Designing a minibinder against a cyclophilin-like protein from Turicimonas

A tryptophan on a loop, with several tyrosines on nearby strands, marks the site on our target, a cyclophilin-like domain-containing protein from Turicimonas.

Target sequence: MAAEIYLECDGKEYSVSLNDSQEAKEFLKQLPQELKFEDYGAFERIAYLTKKLAPVGPANGFTPLTGDLTYYAPWGNLAVFIKDFRPSTGLYSLGTLSPEALKSIKESGSRKIRFYSKD

Starting binder, 65 residues: GMSLREKFERKIEELKEVLAEHPGISKKLRKRVKRNIAMAEAETDDSKLVEGIDALERAIIAIEN

Structure prediction before any mutation:
């Protein structure tokens, strides 16, 4: 069951479309959550979750595209991709960000993103 | 060919070499990569080696790009 959630970055709100994977459902259960993201190379911004998600299914090597919101199971972090990246074992798609949300995140000095649902 | 454990250990050494060759990366990235190396060197559970190699490769890419 796919869900729409929201993120707030620097006072602006954007919708986020989660997919219907088990890991996206587990992420939804942890909301609301405020996270500080940091650069990890030139391709992604990462933030550790308070609690690891319990993903199901095999690690098949997910190929991230710019704007993908993902979970990296080996370290328990979210990763927002700001550039396309090669396939990565242990990486799971949670959903996608709009271009406007991604731009806001890339430009943020605070690097704080609050994720929440409205039902 | 090489065993999975041998591939993992070679990737650790590759990451160390790449780290040494890139002194200009940010302090945050350097700290995280050093932490990844330390965790990889302590890893004794063979069931974690595939994801371990992936994590080491991501670090190499992060340093080089």
């Amino acid at each position: 069951m796919a869900a729409e959630i929201y993120l707030e970055c620097d006072g602006k709100e954007y919708s986020v479309s989660l997919n219907d994977s088990q890991e996206a459902k587990e992420f939804l259960k942890q909301l609301p959550q405020e996270l500080k993201f940091e650069d990890y190379g030139a391709f992604e911004r990462i933030a550790y979750l308070t609690k690891k998600l319990a993903p199901v299914g095999p690690a098949n090597g997910f190929t991230p595209l710019t704007g993908d919101l993902t979970y990296y199971a080996p370290w328990g972090n979210l990763a927002v991709f700001i550039k396309d990246f090669r396939p990565s074992t242990g990486l799971y798609s949670l959903g996608t960000l709009s271009p406007e949300a991604l731009k806001s995140i890339k430009e943020s000095g605070s690097r704080k993103i609050r994720f929440y649902s409205k039902d | 060919g090489m065993s999975l454990r041998e591939k993992f250990e070679r990737k650790i050494e590759e990451l160390k070499e790449v780290l040494a060759e890139h002194p200009g990366i940010s302090k945050k990235l350097r700290k995280r990569v050093k932490r990844n190396i330390a965790m990889a060197e302590a890893e004794t559970d063979d069931s974690k080696l595939v994801e371990g190699i992936d994590a080491l490769e991501r670090a190499i890419i992060a340093i080089e790009n």

The binder faces this tryptophan, the target's Trp75, with its second and third helices. All structures and binding effects here are computed, not measured, and may be mistaken. We compare each variant with the baseline, the best design so far.

Begin in helix 3, where the binder's Asp54 forms a salt bridge with target Arg86 and hydrogen bonds to Tyr72, Ser88 and the backbone of Thr89. What happens to predicted affinity when D54A is introduced?

Prediction: Affinity falls sharply, and the binder can no longer be placed reliably. Alanine's methyl group presumably cannot replace a carboxylate serving both charged and polar partners.

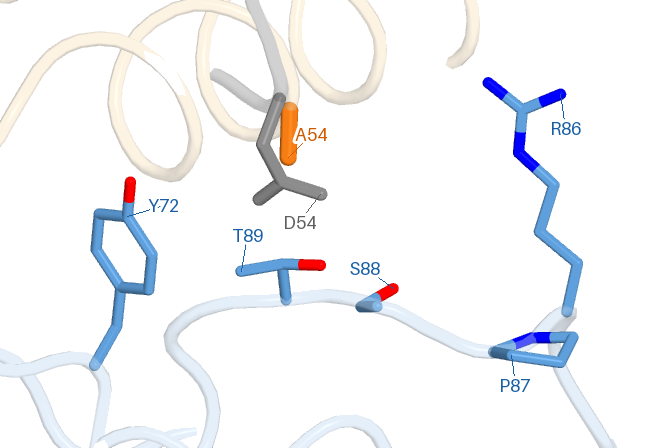
D54A, with the old side chain gray, the new one orange, and target Tyr72, Arg86, Ser88 and Thr89 blue. These views use one predicted model apiece and draw its polar contacts as dashes; the description keeps to bonds found in a majority of the models.

One turn along, the binder's Arg58 pairs with target Glu44 and lies against Tyr72 and Phe85. Should R58I be avoided?

Prediction: No, it boosts binding and joins the baseline. Isoleucine meets target Tyr40, Tyr72 and Phe85. The Glu44 salt bridge goes, as does one between binder Arg32 and target Glu38, which suggests that hydrophobic packing among these rings outweighs the lost charge pairs.

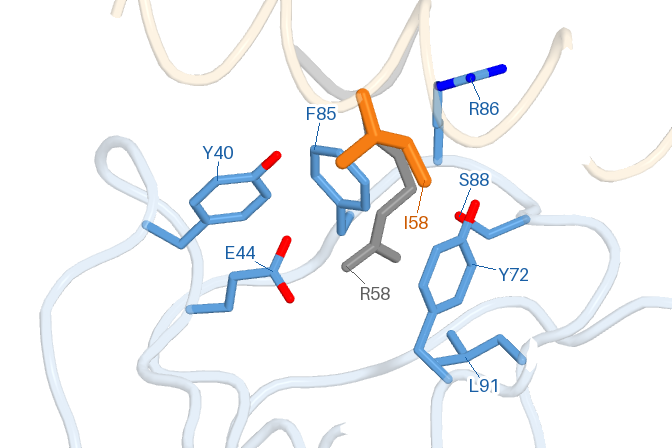
R58I among target Tyr40, Glu44, Tyr72 and Phe85.

In helix 2, the binder's Arg32 now rests against target Glu38, Ile46 and Tyr48. Is R32T tolerated without loss of modelled affinity?

Prediction: Yes, and affinity even improves, so we keep it. Threonine touches target Tyr40, while binder Asn36 gains a hydrogen bond to target Tyr48. A compact side chain may let the helix settle better against these tyrosines.

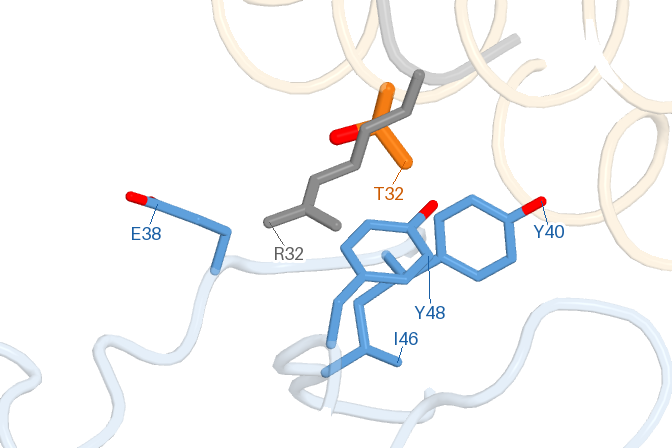
R32T beside target Glu38, Tyr40, Ile46 and Tyr48.

The binder's Met39 leans on target Trp75, while its Leu56 and Ala59 only graze target Trp75 and Tyr40, respectively. What happens to computed affinity with M39G, L56N and A59M together?

Prediction: Affinity falls steeply, with no dependable bound arrangement. Glycine removes a packing side chain and may loosen the helix, but we cannot assign the loss to one substitution.

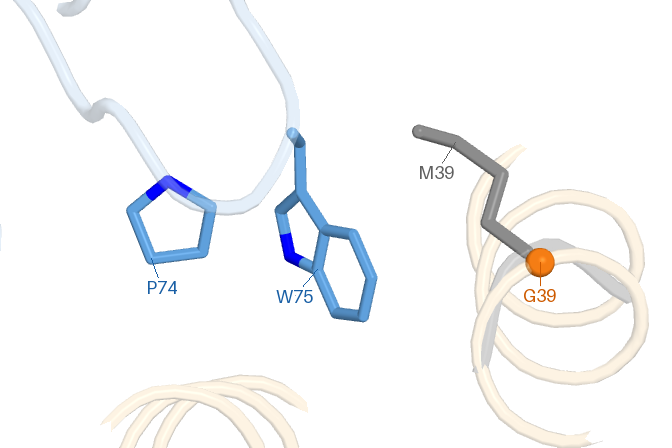
M39G near target Pro74 and Trp75, with the variant overlaid on the baseline's pose.

The binder's Arg35 contacts target Tyr48, and its Ala59 skims Tyr40. Its Ala55 nestles against target Tyr72, Pro74 and Trp75, with a backbone hydrogen bond to Tyr72. Should the combination R35W, A55L and A59L be avoided?

Prediction: Yes, binding drops greatly, and the binder's position becomes uncertain. Crowding is plausible, since all three add bulk, though their effects are not separated.

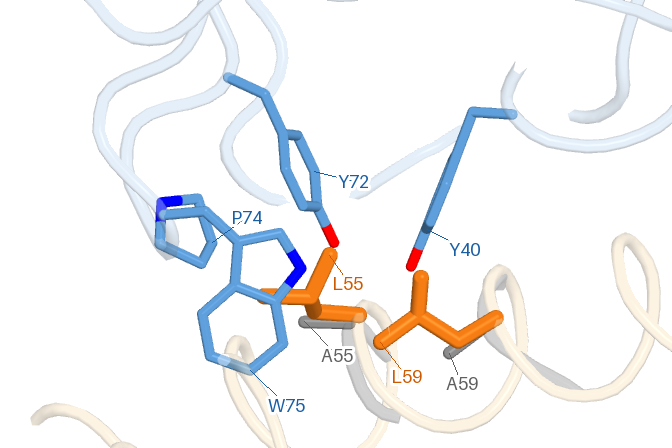
A55L and A59L superimposed on the baseline's pose, with target Tyr40, Tyr72, Pro74 and Trp75.

The binder's Asn36 hydrogen bonds to target Tyr40 and Tyr48 and touches Trp75. Its Ile58 sits on target Tyr72 and Phe85, and its Ala62 on Tyr40. Are N36M, I58V and A62M tolerated together?

Prediction: No, much affinity is lost, and no convincing complex emerges. Methionine cannot reproduce the amide's hydrogen bonds, although altered packing at the other positions could matter just as much.

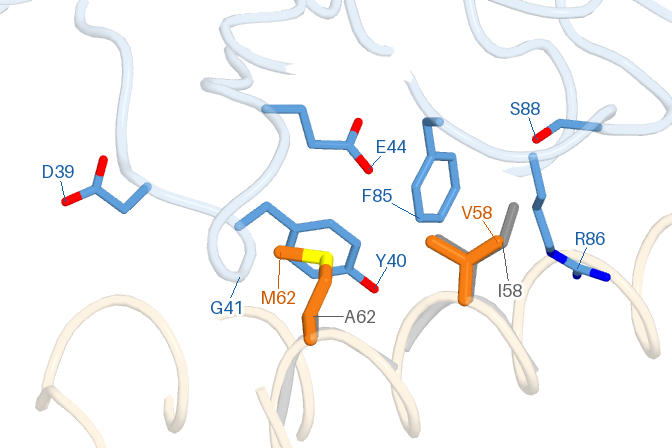
I58V and A62M laid onto the baseline's pose, near target Tyr40, Gly41, Glu44 and Phe85.

Now take binder Asn36 alone, still bonded to target Tyr40 and Tyr48. What happens to predicted affinity when N36Q lengthens it by one carbon?

Prediction: Affinity rises, giving a new baseline. Glutamine keeps those hydrogen bonds and the contact with target Trp75, and also packs against Tyr40. The extra reach probably improves the fit while preserving the amide chemistry.

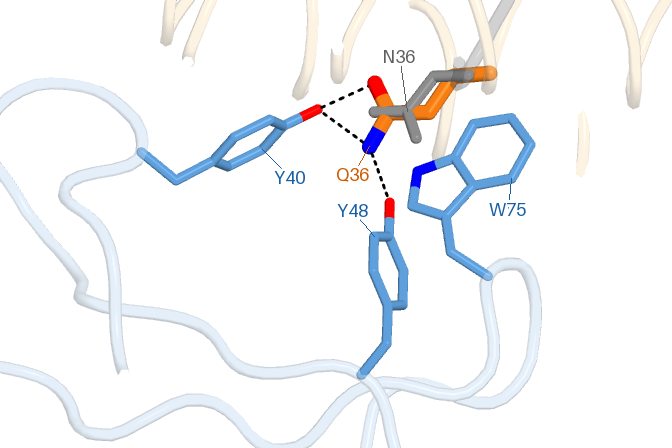
N36Q with target Tyr40, Tyr48 and Trp75.

Near the end of helix 3, the binder's Ala62 lies against target Tyr40. Should A62L be avoided?

Prediction: Yes, binding drops heavily, and no trustworthy placement remains. Leucine is chemically suited to an aromatic neighbour, so lack of room is the likelier explanation.

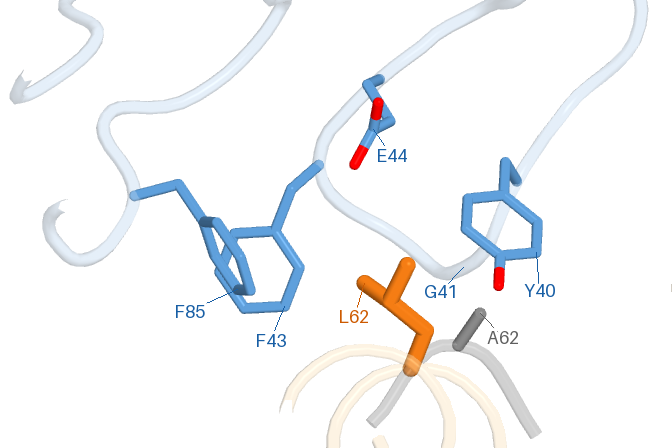
A62L beside target Tyr40, Gly41, Phe43 and Phe85.

Return to the binder's Gln36, hydrogen bonded to target Tyr40 and Tyr48 and touching Trp75. Is Q36W tolerated without loss of computed affinity?

Prediction: No, the loss is large, and the complex is poorly defined. The indole is probably too big to fit where the amide made its bonds.

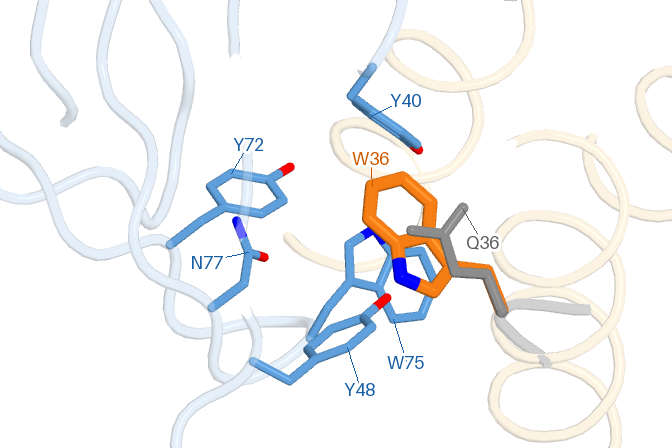
Q36W overlaid on the baseline's pose, among target Tyr40, Tyr48, Tyr72 and Trp75.

In this baseline, the binder's Thr32 touches target Tyr40 and Tyr48. What happens to modelled affinity when T32F is introduced?

Prediction: Affinity falls far, leaving no clear binding mode. Threonine has now outperformed both arginine and phenylalanine, which suggests limited space beside these tyrosines.

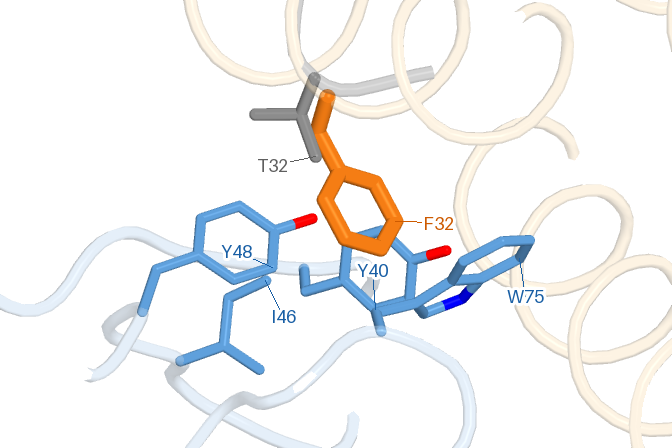
T32F superimposed on the baseline's pose, near target Tyr40, Ile46 and Tyr48.

The binder's Asp54 engages target Tyr72, Arg86, Ser88 and Thr89, its Arg35 rests on Tyr48, and its Leu56 brushes Trp75. Should a variant with R35L, D54T and L56S be avoided?

Prediction: Yes, binding drops severely, and the new contacts cannot be established. Losing the carboxylate may be enough, judging by D54A, but the other substitutions could contribute.

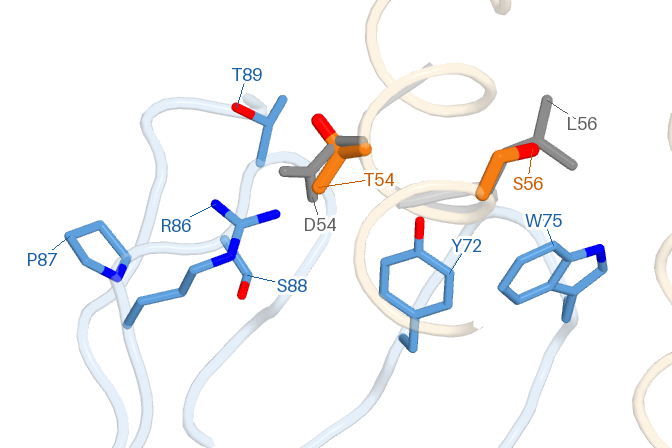
D54T and L56S with target Tyr72, Trp75, Arg86 and Thr89.

The binder's Leu29 contacts target Tyr40, its Gln36 bonds to Tyr40 and Tyr48, and its Glu51 lies against Thr89 and Gly90. Are L29E, Q36I and E51D tolerated together?

Prediction: No, affinity is greatly reduced, with no reliable fit to the target. Putting charge against an aromatic ring and removing the amide are both plausible costs, which this variant cannot tell apart.

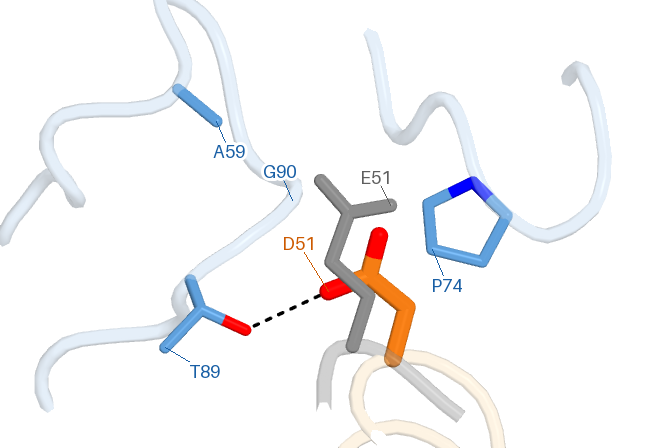
E51D near target Ala59, Pro74, Thr89 and Gly90.

Over in helix 1, the binder's Lys7 makes no lasting contact with the target. What happens to expected affinity with K7Q?

Prediction: Affinity holds about steady, and the baseline stays. Glutamine finds no regular partner either, as we might expect away from the interface.

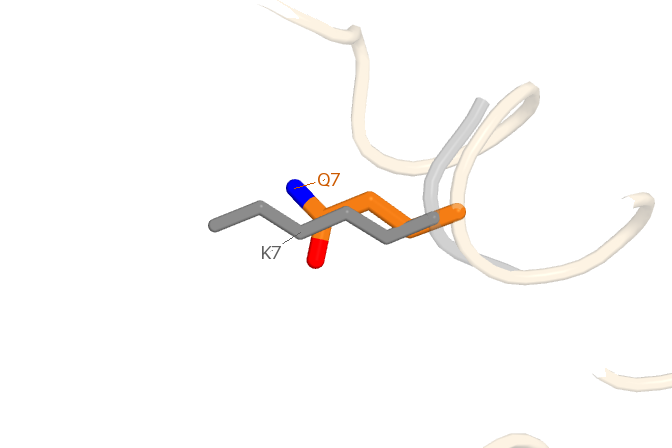
K7Q, with no target residue near enough to draw.

The binder's Lys28 forms a salt bridge with target Glu38 but also sits near the positive charge of target Lys36. Should K28S be avoided?

Prediction: Not necessarily; it is roughly neutral, though we retain lysine. Serine hydrogen bonds to target Glu38, and that bond, along with relief from repulsion, may offset the lost salt bridge.

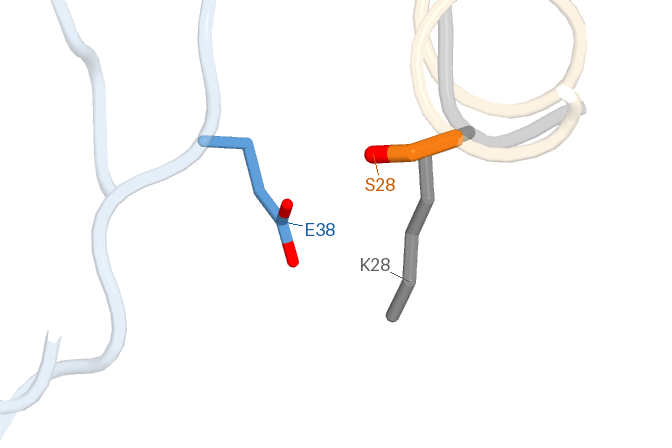
K28S beside target Glu38.

The binder's His22, in a loop, and Ile60, in helix 3, have no persistent target contacts, whereas its Gln36 meets target Tyr40, Tyr48 and Trp75. Are H22T, Q36H and I60R tolerated without loss of predicted affinity?

Prediction: Yes, affinity even improves, and all three enter the baseline. Binder His36 hydrogen bonds to target Trp75 as well as both tyrosines, while the other new residues remain off the interface. Binder Thr32 gains a hydrogen bond to target Glu38, and binder Asp54 loses its bond to Tyr72. Histidine is a tempting explanation, but this variant alone cannot establish it.

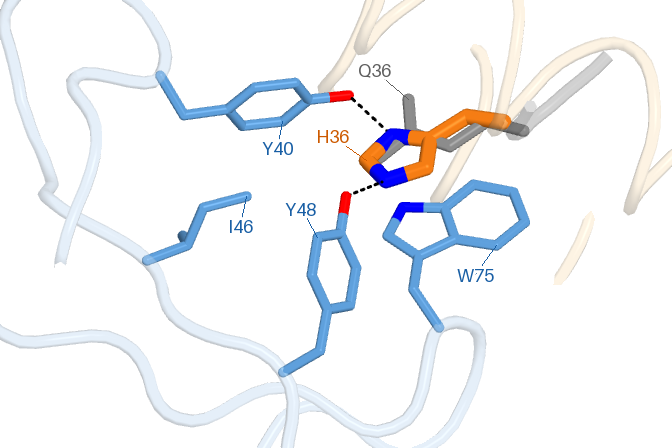
Q36H among target Tyr40, Ile46, Tyr48 and Trp75.

The binder's Ala55 still sits against target Tyr72, Pro74 and Trp75, its backbone bonded to Tyr72. What happens to computed affinity with A55L alone?

Prediction: Affinity falls sharply. Leucine touches the same residues, but the backbone hydrogen bond disappears, perhaps because the larger side chain holds the helix away.

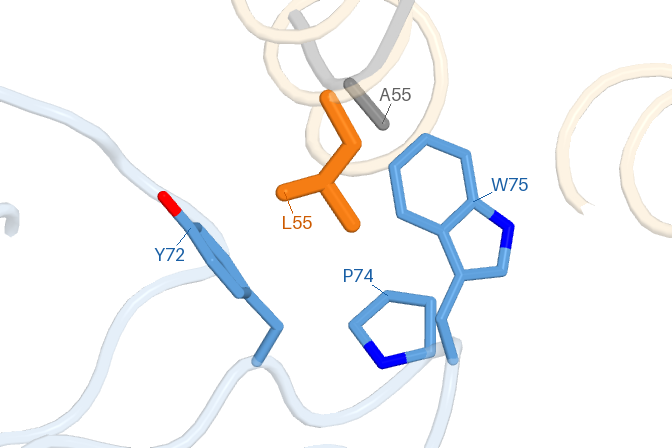
A55L against target Tyr72, Pro74 and Trp75.

Consider again binder His36, with its hydrogen bonds to target Tyr40, Tyr48 and Trp75. Should H36Q be avoided when binder Thr22 and Arg60 stay in place?

Prediction: Yes, binding drops steeply. Glutamine keeps the tyrosine bonds but not the one to target Trp75, and binder Thr32 loses its bond to target Glu38. This isolates histidine's value in the present baseline, where its compact, rigid ring probably presents polar atoms more favorably.

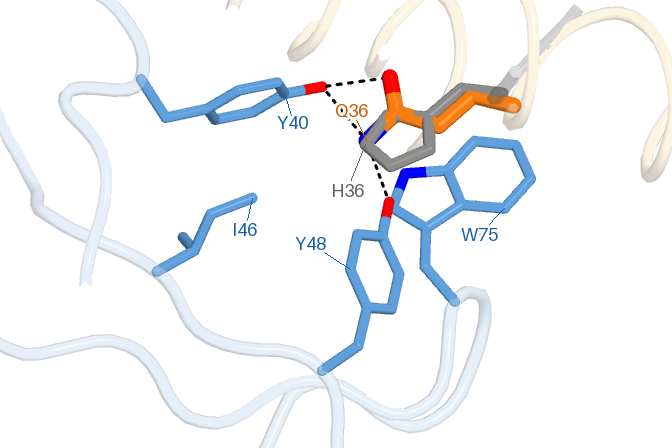
H36Q with target Tyr40, Ile46, Tyr48 and Trp75.

Valine is a smaller step than leucine from the binder's Ala55, which is tucked against target Tyr72, Pro74 and Trp75. Is A55V tolerated without loss of modelled affinity?

Prediction: No, much affinity is lost. Valine gives up the backbone bond to target Tyr72 and the contact with Trp75, and binder Thr32 and Arg35 lose contacts too. New polar interactions from binder Asp54 and Glu57 do not compensate. Even modest branching here seems to shift how the binder sits.

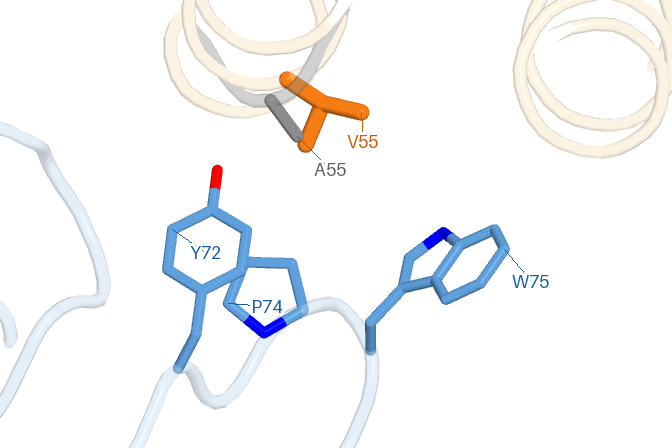
A55V beside target Tyr72, Pro74 and Trp75.

The best design overall carries H22T, R32T, N36H, R58I and I60R relative to the start. It is predicted to bind far better than the starting design, with a confidently modelled interface.

Final sequence: GMSLREKFERKIEELKEVLAETPGISKKLRKTVKRHIAMAEAETDDSKLVEGIDALEIARIAIEN

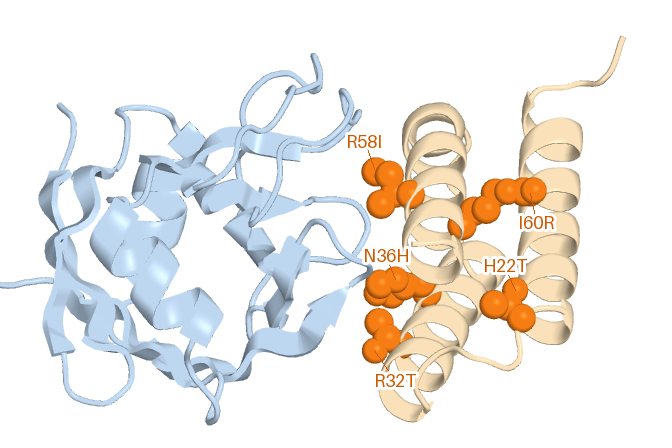
The final complex, with the target pale blue, the binder pale orange, and side chains that differ from the start as orange spheres.

So what does this target want from a binder? On helix 2, the predictions favor a moderately sized hydrogen bonding residue at position 36, facing target Tyr40, Tyr48 and Trp75: histidine first, then glutamine, then asparagine. They also favor compact threonine at 32. On helix 3, they favor aspartate at 54 for target Arg86 and Thr89, alanine at 55 and 62 where space appears tight, and hydrophobic isoleucine at 58 against target Tyr72 and Phe85. Binder Leu29, Arg35, Met39 and Ile61 add packing against the target's aromatic rings, though none is tested alone, while positions 7 and 28 accept the polar replacements tried.

The predictions argue against removing the carboxylate at binder position 54, enlarging the alanines at 55 or 62, and putting phenylalanine at 32 or tryptophan at 36. Aromatic as this site is, they favor a close fit and well placed hydrogen bonds over added bulk.